The binder covers a surface of a Bacillales methyltransferase built mostly from three loops: one rich in acidic residues, one mixing aromatic and basic side chains, and one in which small polar residues run between aromatic rings. Nothing here is measured: the structures and all effects on binding are computed predictions.

Target sequence: MMINNKDGKRRLFNADYRESLGQTSKAGLIIADPPYNLALEDWDVDFNFEELLAVISEKLDTGGSALIFNILPNVLEMHQLAEKMGLHVQDLLIWIKPNFPVRYLRKKGYVNKNREFILWVSKSKIPHFQLKPDETYHKGVFDYPSPAFTSDSAVFPYQKPRALIDDLIQRHSQPFDLVLDLFAGSGIVAKSCKQWNRRYIGYEIDEKQFNKIVLD

The starting design is a helical minibinder of 91 residues: SKLRDESRERIREVLPDASEDELNLVVNIAIFFVLNLYDEEMPMEESVSDLKDFMKDNGVKVEISKDEVREIINIVREVIKELRERKKARR

Folding the sequences together gives this model.
Amino acid sequence: MMINNKDGKRRLFNADYRESLGQTSKAGLIIADPPYNLALEDWDVDFNFEELLAVISEKLDTGGSALIFNILPNVLEMHQLAEKMGLHVQDLLIWIKPNFPVRYLRKKGYVNKNREFILWVSKSKIPHFQLKPDETYHKGVFDYPSPAFTSDSAVFPYQKPRALIDDLIQRHSQPFDLVLDLFAGSGIVAKSCKQWNRRYIGYEIDEKQFNKIVLD
Amino acid sequence: SKLRDESRERIREVLPDASEDELNLVVNIAIFFVLNLYDEEMPMEESVSDLKDFMKDNGVKVEISKDEVREIINIVREVIKELRERKKARR
Repeated sequence: MMINNKDGKRRLFNADYRESLGQTSKAGLIIADPPYNLALEDWDVDFNFEELLAVISEKLDTGGSALIFNILPNVLEMHQLAEKMGLHVQDLLIWIKPNFPVRYLRKKGYVNKNREFILWVSKSKIPHFQLKPDETYHKGVFDYPSPAFTSDSAVFPYQKPRALIDDLIQRHSQPFDLVLDLFAGSGIVAKSCKQWNRRYIGYEIDEKQFNKIVLD
Repeated sequence: SKLRDESRERIREVLPDASEDELNLVVNIAIFFVLNLYDEEMPMEESVSDLKDFMKDNGVKVEISKDEVREIINIVREVIKELRERKKARR
């Protein structure tokens, strides 16, 4: 099952992300927020990161990047797999959550849990990357608040802030590039693509979640 | 989500009169707390006080007693434990 927005620049499929191999277009940017393999969801068991990276390798255009959200152990695994496949690991980007509720963190130990990781891989050694106006260097760190708690089960605990997605899309793609969203979730990448004039193809396997996403 | 669904089912019994939205919010906050903030080496009563305050900070308006909060923490801990044991049994 598929939906389009009116001008056909944004498409969403109720399908497994591997169905992207059936599309002929290559992407300038792939955003992937796959399962973390924590066994807390039906789909969060035995996710195959090697298959994910193989799809990414096939679907990236020459100047393209993939940005893959995950926990540290899985990022370390993907780093090794990507190198074996000839993808270029550019960096590990960090999302710092300034609103993480530190005052309630009681672990005797020391390290704040206010971070999530984004593995940046590319097809070529030097992919497209854009500094914002007046930047000399980018720190590789993104300070954006987590979204507030809601009663909506579809967004918790997995939703990323819109501003983070906007920032990543602007830096790692150009206007009118195809952005491929392998695990669409709330549809937040589609919303960012609409705002920043990128083309979009997304995949969401859960029919209930797919039906909640609006492309217009 | 099995964690959310199984926790919600049991937490409904602790909070039978909460609206659907209130229950969902409490469940989401409690899961976050247990996964990210809770330390089983701390006295339970401190964790109970913390979760009670954390729920208020995040928009929970229904009054939930300390005994009810304690049950909620233990429910989420039990569900996590049960789910992880099921995963081990499949391997």

Each variant is built on, and compared with, the best design so far, called the template.

## Positions 3, 4 and 42

What follows from L to R at position 3, R to F at position 4 and M to V at position 42, all in binder loops? The result is a predicted gain, and this variant becomes the template. Binder R4 lay against target S153, whereas F4 reaches target L40, E41, F156 and P157, a largely nonpolar patch that plausibly suits a ring. Binder L3 only grazed target L40, while R3 rests on target F156. Position 42 keeps its contact with target R106. The three substitutions share the credit.

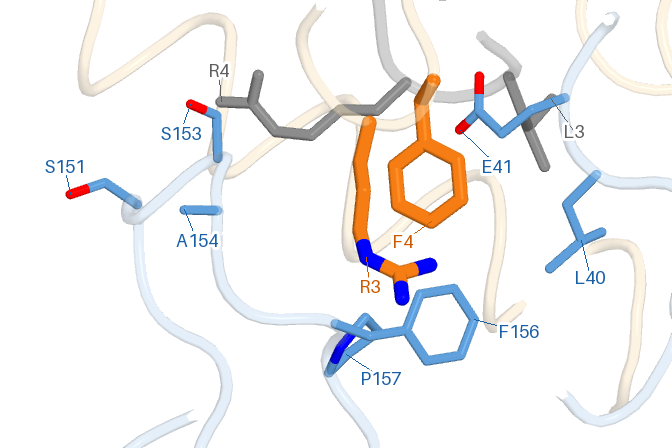
R to F at position 4 and L to R at position 3, with old side chains gray, new ones orange and target residues, including L40, F156 and P157, blue. Each close-up shows one of several predicted models, with close polar atoms joined by dashes; the text counts only contacts that most of the models share.

## Positions 6 and 83

How do E to Q at position 6, in helix 1, and L to V at position 83, in helix 4, fare? They come out ahead in the prediction and join the template. Binder E6 had no stable partner, but Q6 hydrogen-bonds to target E41 and D42; a neutral amide probably suits these acids better than another negative charge. The smaller binder V83 gives up target L40 while keeping A39, E41 and D42.

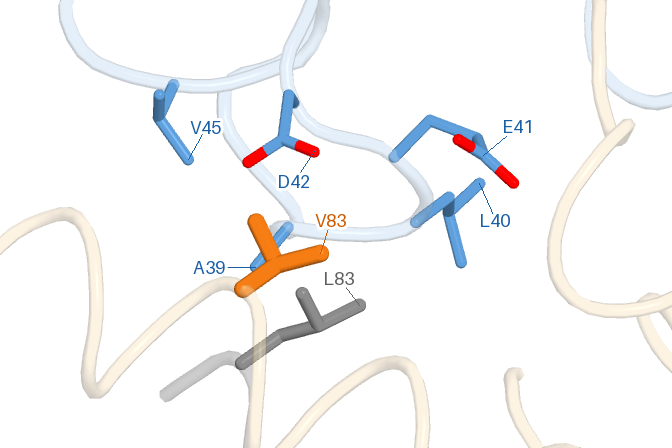
L to V at position 83, beside target A39, L40, E41 and D42.

## Positions 3, 35 and 39

What about R to T at position 3, L to M at position 35 and D to A at position 39? Together they are expected to reduce affinity sharply. Binder R3 lay against target W43 and formed a backbone hydrogen bond with it; T3 bonds to the backbone of target L40 instead. Binder M35 adds target L38 and A39 settles on target R106, but binder F4 leaves target L40 and P157, which may outweigh those additions.

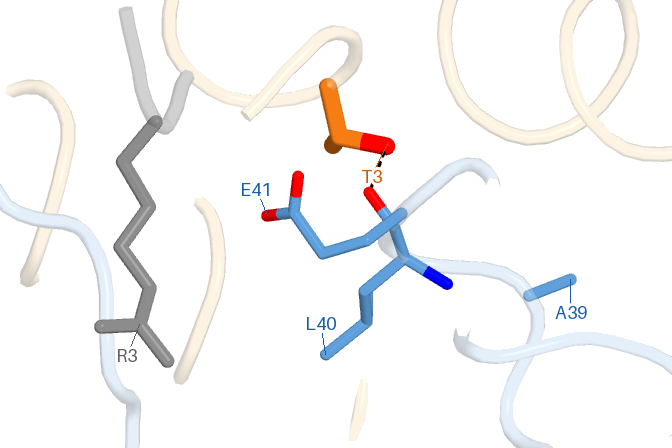
R to T at position 3 near target A39, L40 and E41, with the old binder laid onto the new pose.

## Positions 28 and 84

What happens with N to E at position 28, in helix 2, and R to M at position 84, in helix 4? The predicted loss is large. Binder N28 hydrogen-bonded to the backbone of target T150, while E28 lies against target F156 and P157, and the binder shifts. Glutamate cannot donate a hydrogen bond as asparagine does, a likely cost here. Position 84 touches target A39 either way.

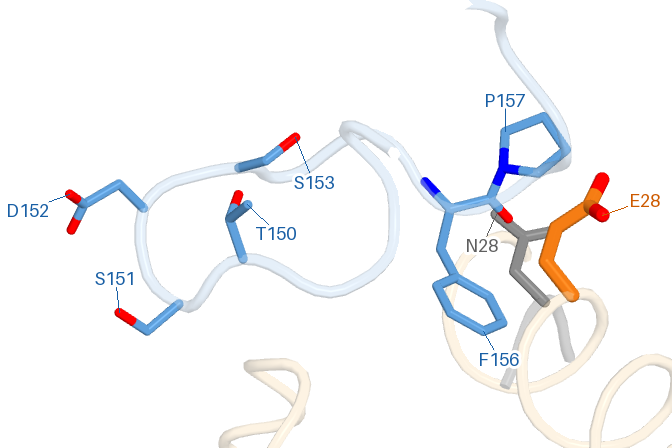
N to E at position 28, with target T150, F156 and P157.

## Positions 6, 25 and 86

Where do Q to K at position 6, L to V at position 25 and R to V at position 86 leave the design? It comes out behind in the prediction. Binder Q6's hydrogen bonds to target E41 and D42 disappear, as does binder R86's salt bridge to D42. Despite its complementary charge, lysine finds no lasting partner. The shorter binder V25 trades target F149 for S151 in a shifted pose.

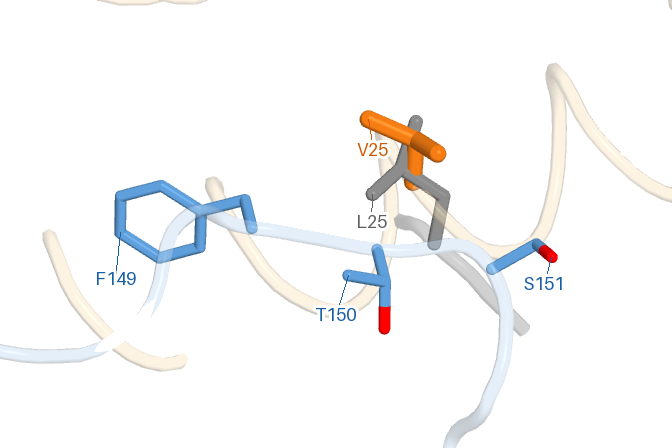
L to V at position 25, beside target F149, T150 and S151.

## Positions 80 and 86

How does helix 4 take I to H at position 80 and R to Q at position 86? The pair is expected to reduce affinity. Binder I80 sat against target A39 and L40, nonpolar partners suited to it, whereas the more polar histidine only brushes L40. Neutral Q86 on the binder cannot keep the salt bridge to target D42. Either change could contribute.

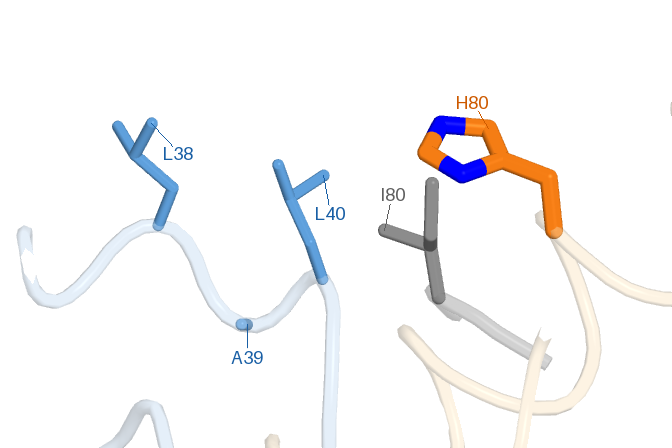
I to H at position 80, near target L38, A39 and L40.

## Positions 53, 54 and 87

What comes of D to W at position 53, F to E at position 54 and K to Y at position 87? This variant falls far behind in the prediction, and cannot be placed reliably on the target. In the template, binder D53 touches target Y104, binder F54 lies against target P101, Y104 and F149, and binder K87 pairs with target D46. Putting a charge among those rings is a plausible cause, though there are no new contacts to confirm it.

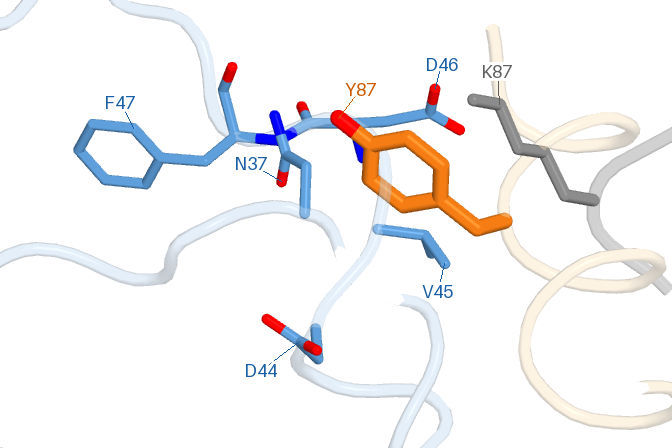
K to Y at position 87 near target V45 and D46, with the variant laid onto the template's pose.

## Positions 3, 4 and 83

What is the effect of R to L at position 3, F to W at position 4 and V to L at position 83? A large loss is predicted. Binder L3 lacks arginine's hold on target W43, and the bulkier W4 keeps target P157 but loses L40. Binder L83 merely skims target L40, where valine met A39, E41 and D42. Hydrogen bonds from binder D5 and Q6 to target E41 also go, suggesting a general loosening along the acidic loop.

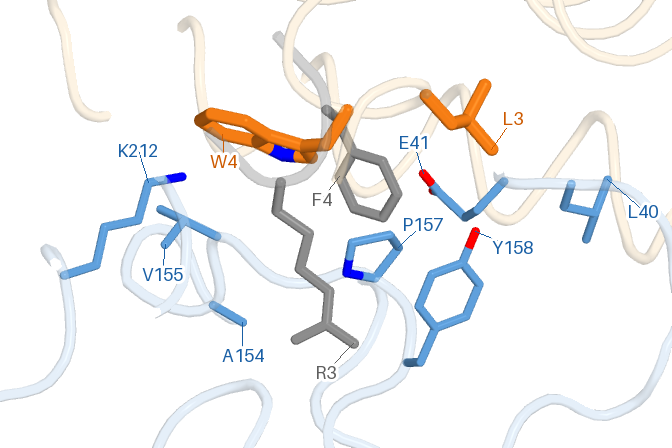
F to W at position 4 and R to L at position 3 near target L40, E41 and P157, with the old binder laid onto the new pose.

## Positions 8, 54 and 87

How does the design respond to R to H at position 8, F to Y at position 54 and K to A at position 87? These substitutions are expected to enhance affinity, and all enter the template. Binder R8 scarcely reached target S153, while H8 rests on target A154. Binder Y54 keeps phenylalanine's partners, target P101, Y104 and F149, as a similar ring might. Binder A87 retains target V45 but drops the salt bridge to D46, which therefore seems dispensable. Elsewhere, binder F4 gains target W43. No single substitution can be credited.

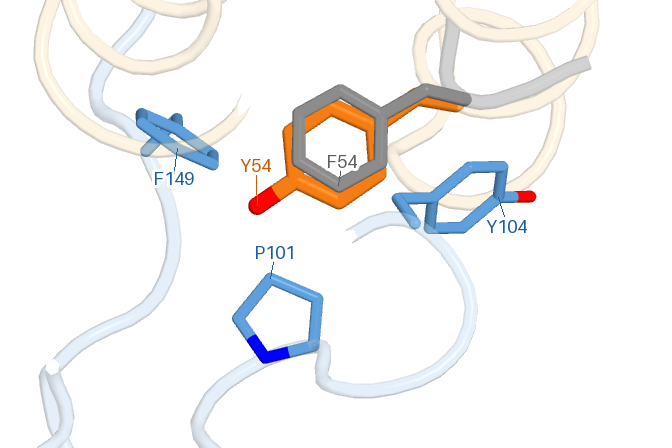
F to Y at position 54, with target P101, Y104 and F149.

## Positions 32, 39 and 80

What do F to L at position 32, D to Q at position 39 and I to W at position 80 bring? They bring a large predicted loss, with no trustworthy pose. In the template, binder F32 spans target F100, P101, F149 and Y158, a cluster of rings that leucine may fill poorly. Tryptophan might also crowd target A39 and L40, where binder I80 fits, and binder D39's contact with target K108 may matter too.

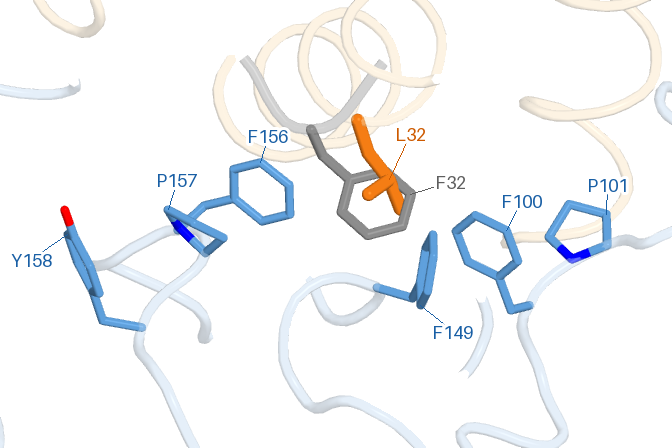
F to L at position 32, among target F100, P101, F149 and Y158.

## Positions 40 and 62

What about two loop substitutions, E to P at position 40 and V to E at position 62? The variant comes out far behind in the prediction. Neither position has a steady target contact before or after, so direct contacts do not explain this. The binder shifts and its F4 leaves target L40 and W43; perhaps the rigid proline or the new charge disturbs the binder's own fold.

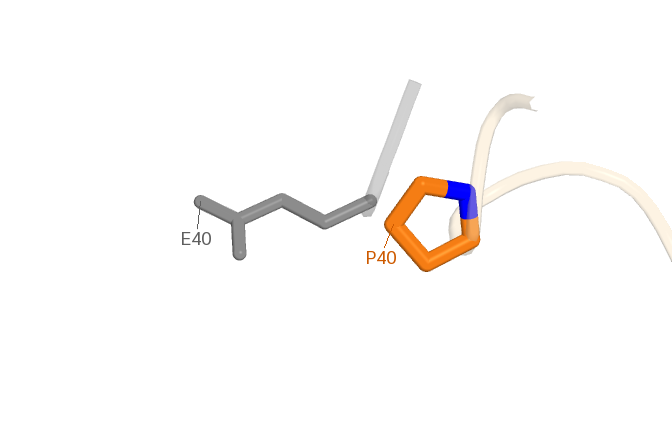
E to P at position 40, with no target residue near enough to draw.

## Positions 20 and 28

How do E to Y at position 20 and N to Y at position 28, both in helix 2, turn out? Predicted affinity drops steeply. Binder N28 in this template hydrogen-bonds to the backbone of target T150, S153 and V155. Tyrosine instead lies against target F149, A154, V155 and F156, and binder N24 loses target S151 and S153. Position 20 had little contact to lose, so the likely lesson is that packing does not replace those bonds.

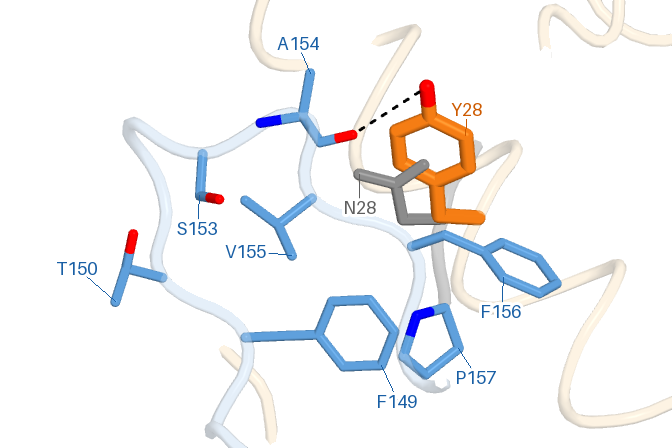
N to Y at position 28, with target F149, T150, S153 and V155.

## Positions 35 and 50

What results from L to H at position 35, in helix 2, and D to E at position 50, in helix 3? They are expected to reduce affinity greatly. Binder L35 nestled against target L38, L40 and Y158; histidine keeps only L40 and is probably too polar for the site. Binder E50 still touches target Y104 but loses aspartate's salt bridge to target R106, suggesting that length matters as well as charge.

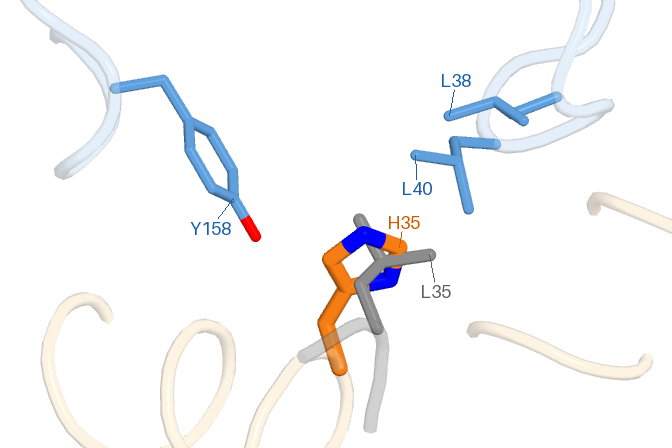
L to H at position 35, beside target L38, L40 and Y158.

## Positions 4, 25 and 28

Where do F to R at position 4, L to S at position 25 and N to V at position 28 lead? The prediction puts this variant far behind. Binder F4's broad packing gives way to a hydrogen bond from R4 to the backbone of target V155. The small binder S25 loses target F149 and S151. Binder V28 touches F149, but its side chain cannot hydrogen-bond. The pose moves, perhaps because several anchors go together.

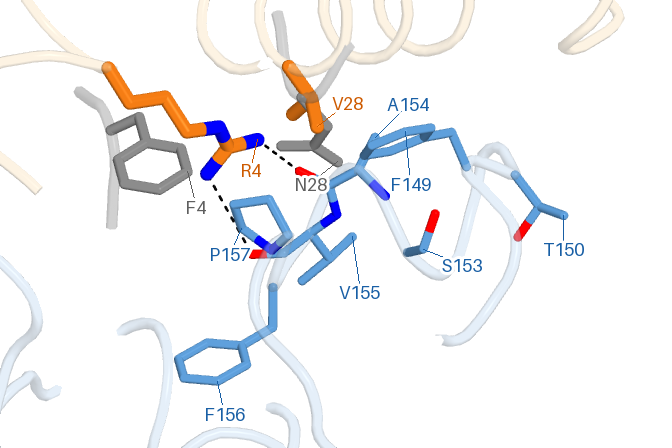
F to R at position 4 and N to V at position 28, near target F149, A154 and V155.

## Positions 4, 6 and 42

How do F to W at position 4, Q to E at position 6 and V to D at position 42 compare with the template? The outcome is a heavy predicted loss. In a shifted pose, binder W4 hydrogen-bonds to the backbone of target L40 but lacks phenylalanine's packing. Binder E6 loses glutamine's bonds to target E41 and D42, plausibly through charge repulsion, and the new aspartate gives up valine's contact with target R106.

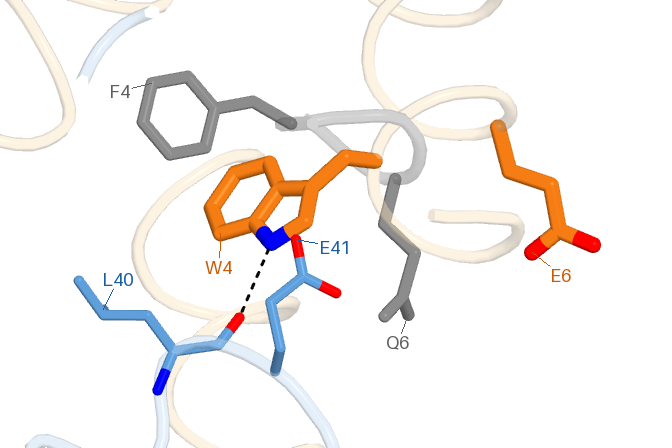
F to W at position 4 and Q to E at position 6 near target L40 and E41, with the old binder laid onto the new pose.

## Positions 28 and 90

What follows from N to L at position 28 and R to K at position 90? The pair comes out far behind in the prediction. Binder L28 touches target S153 and P157 without asparagine's hydrogen bonds, and the pose shifts. Leucine is close to asparagine in size, so the missing amide is the likelier problem. Binder K90 forms a salt bridge with target D42, which arginine only grazed, but this does not rescue the variant.

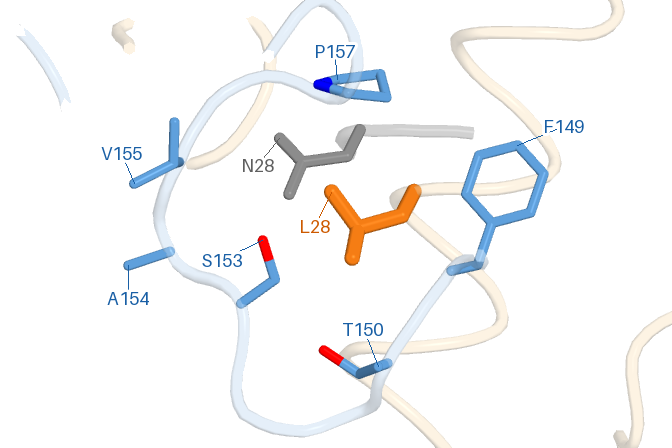
N to L at position 28, with target T150, S153, V155 and P157.

## What the target favors

The best design comes out far ahead of the start in the prediction, with a confidently modelled interface. It carries the new residues R3, F4, Q6, H8, V42, Y54, V83 and A87.

Final sequence: SKRFDQSHERIREVLPDASEDELNLVVNIAIFFVLNLYDEEVPMEESVSDLKDYMKDNGVKVEISKDEVREIINIVREVIKEVRERAKARR

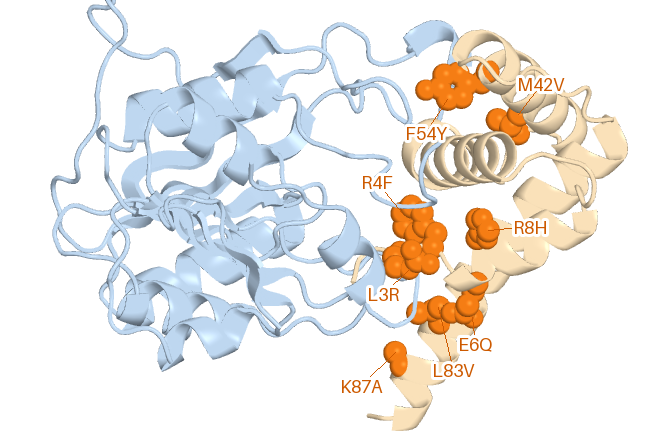
The final complex, with the target pale blue, the binder pale orange and side chains that differ from the start as orange spheres.

Because substitutions always come in groups, each preference is an inference. Along helix 2, the predictions favor asparagine at binder position 28, bonding to the backbone of target T150, S153 and V155; every variant with glutamate, tyrosine, valine or leucine there falls far behind. Around it they favor nonpolar packing: leucine at 25 on target F149, phenylalanine at 32 among the target's rings, and leucine at 35 on target L38, L40 and Y158.

At the target's acidic loop, they favor binder R3 and F4 against target W43, binder Q6 bonding to target E41 and D42, aliphatic side chains at binder positions 80 and 83, and arginine at 86 paired with target D42. On helix 3, they favor an aromatic ring at 54 against target P101, Y104 and F149, and aspartate at 50 facing target R106.

The predictions argue against tryptophan or arginine at binder position 4, either charge at 6, histidine at 35 or 80, and an acid at 54. They also counsel care with proline or new charges in binder loops, even where these do not touch the target.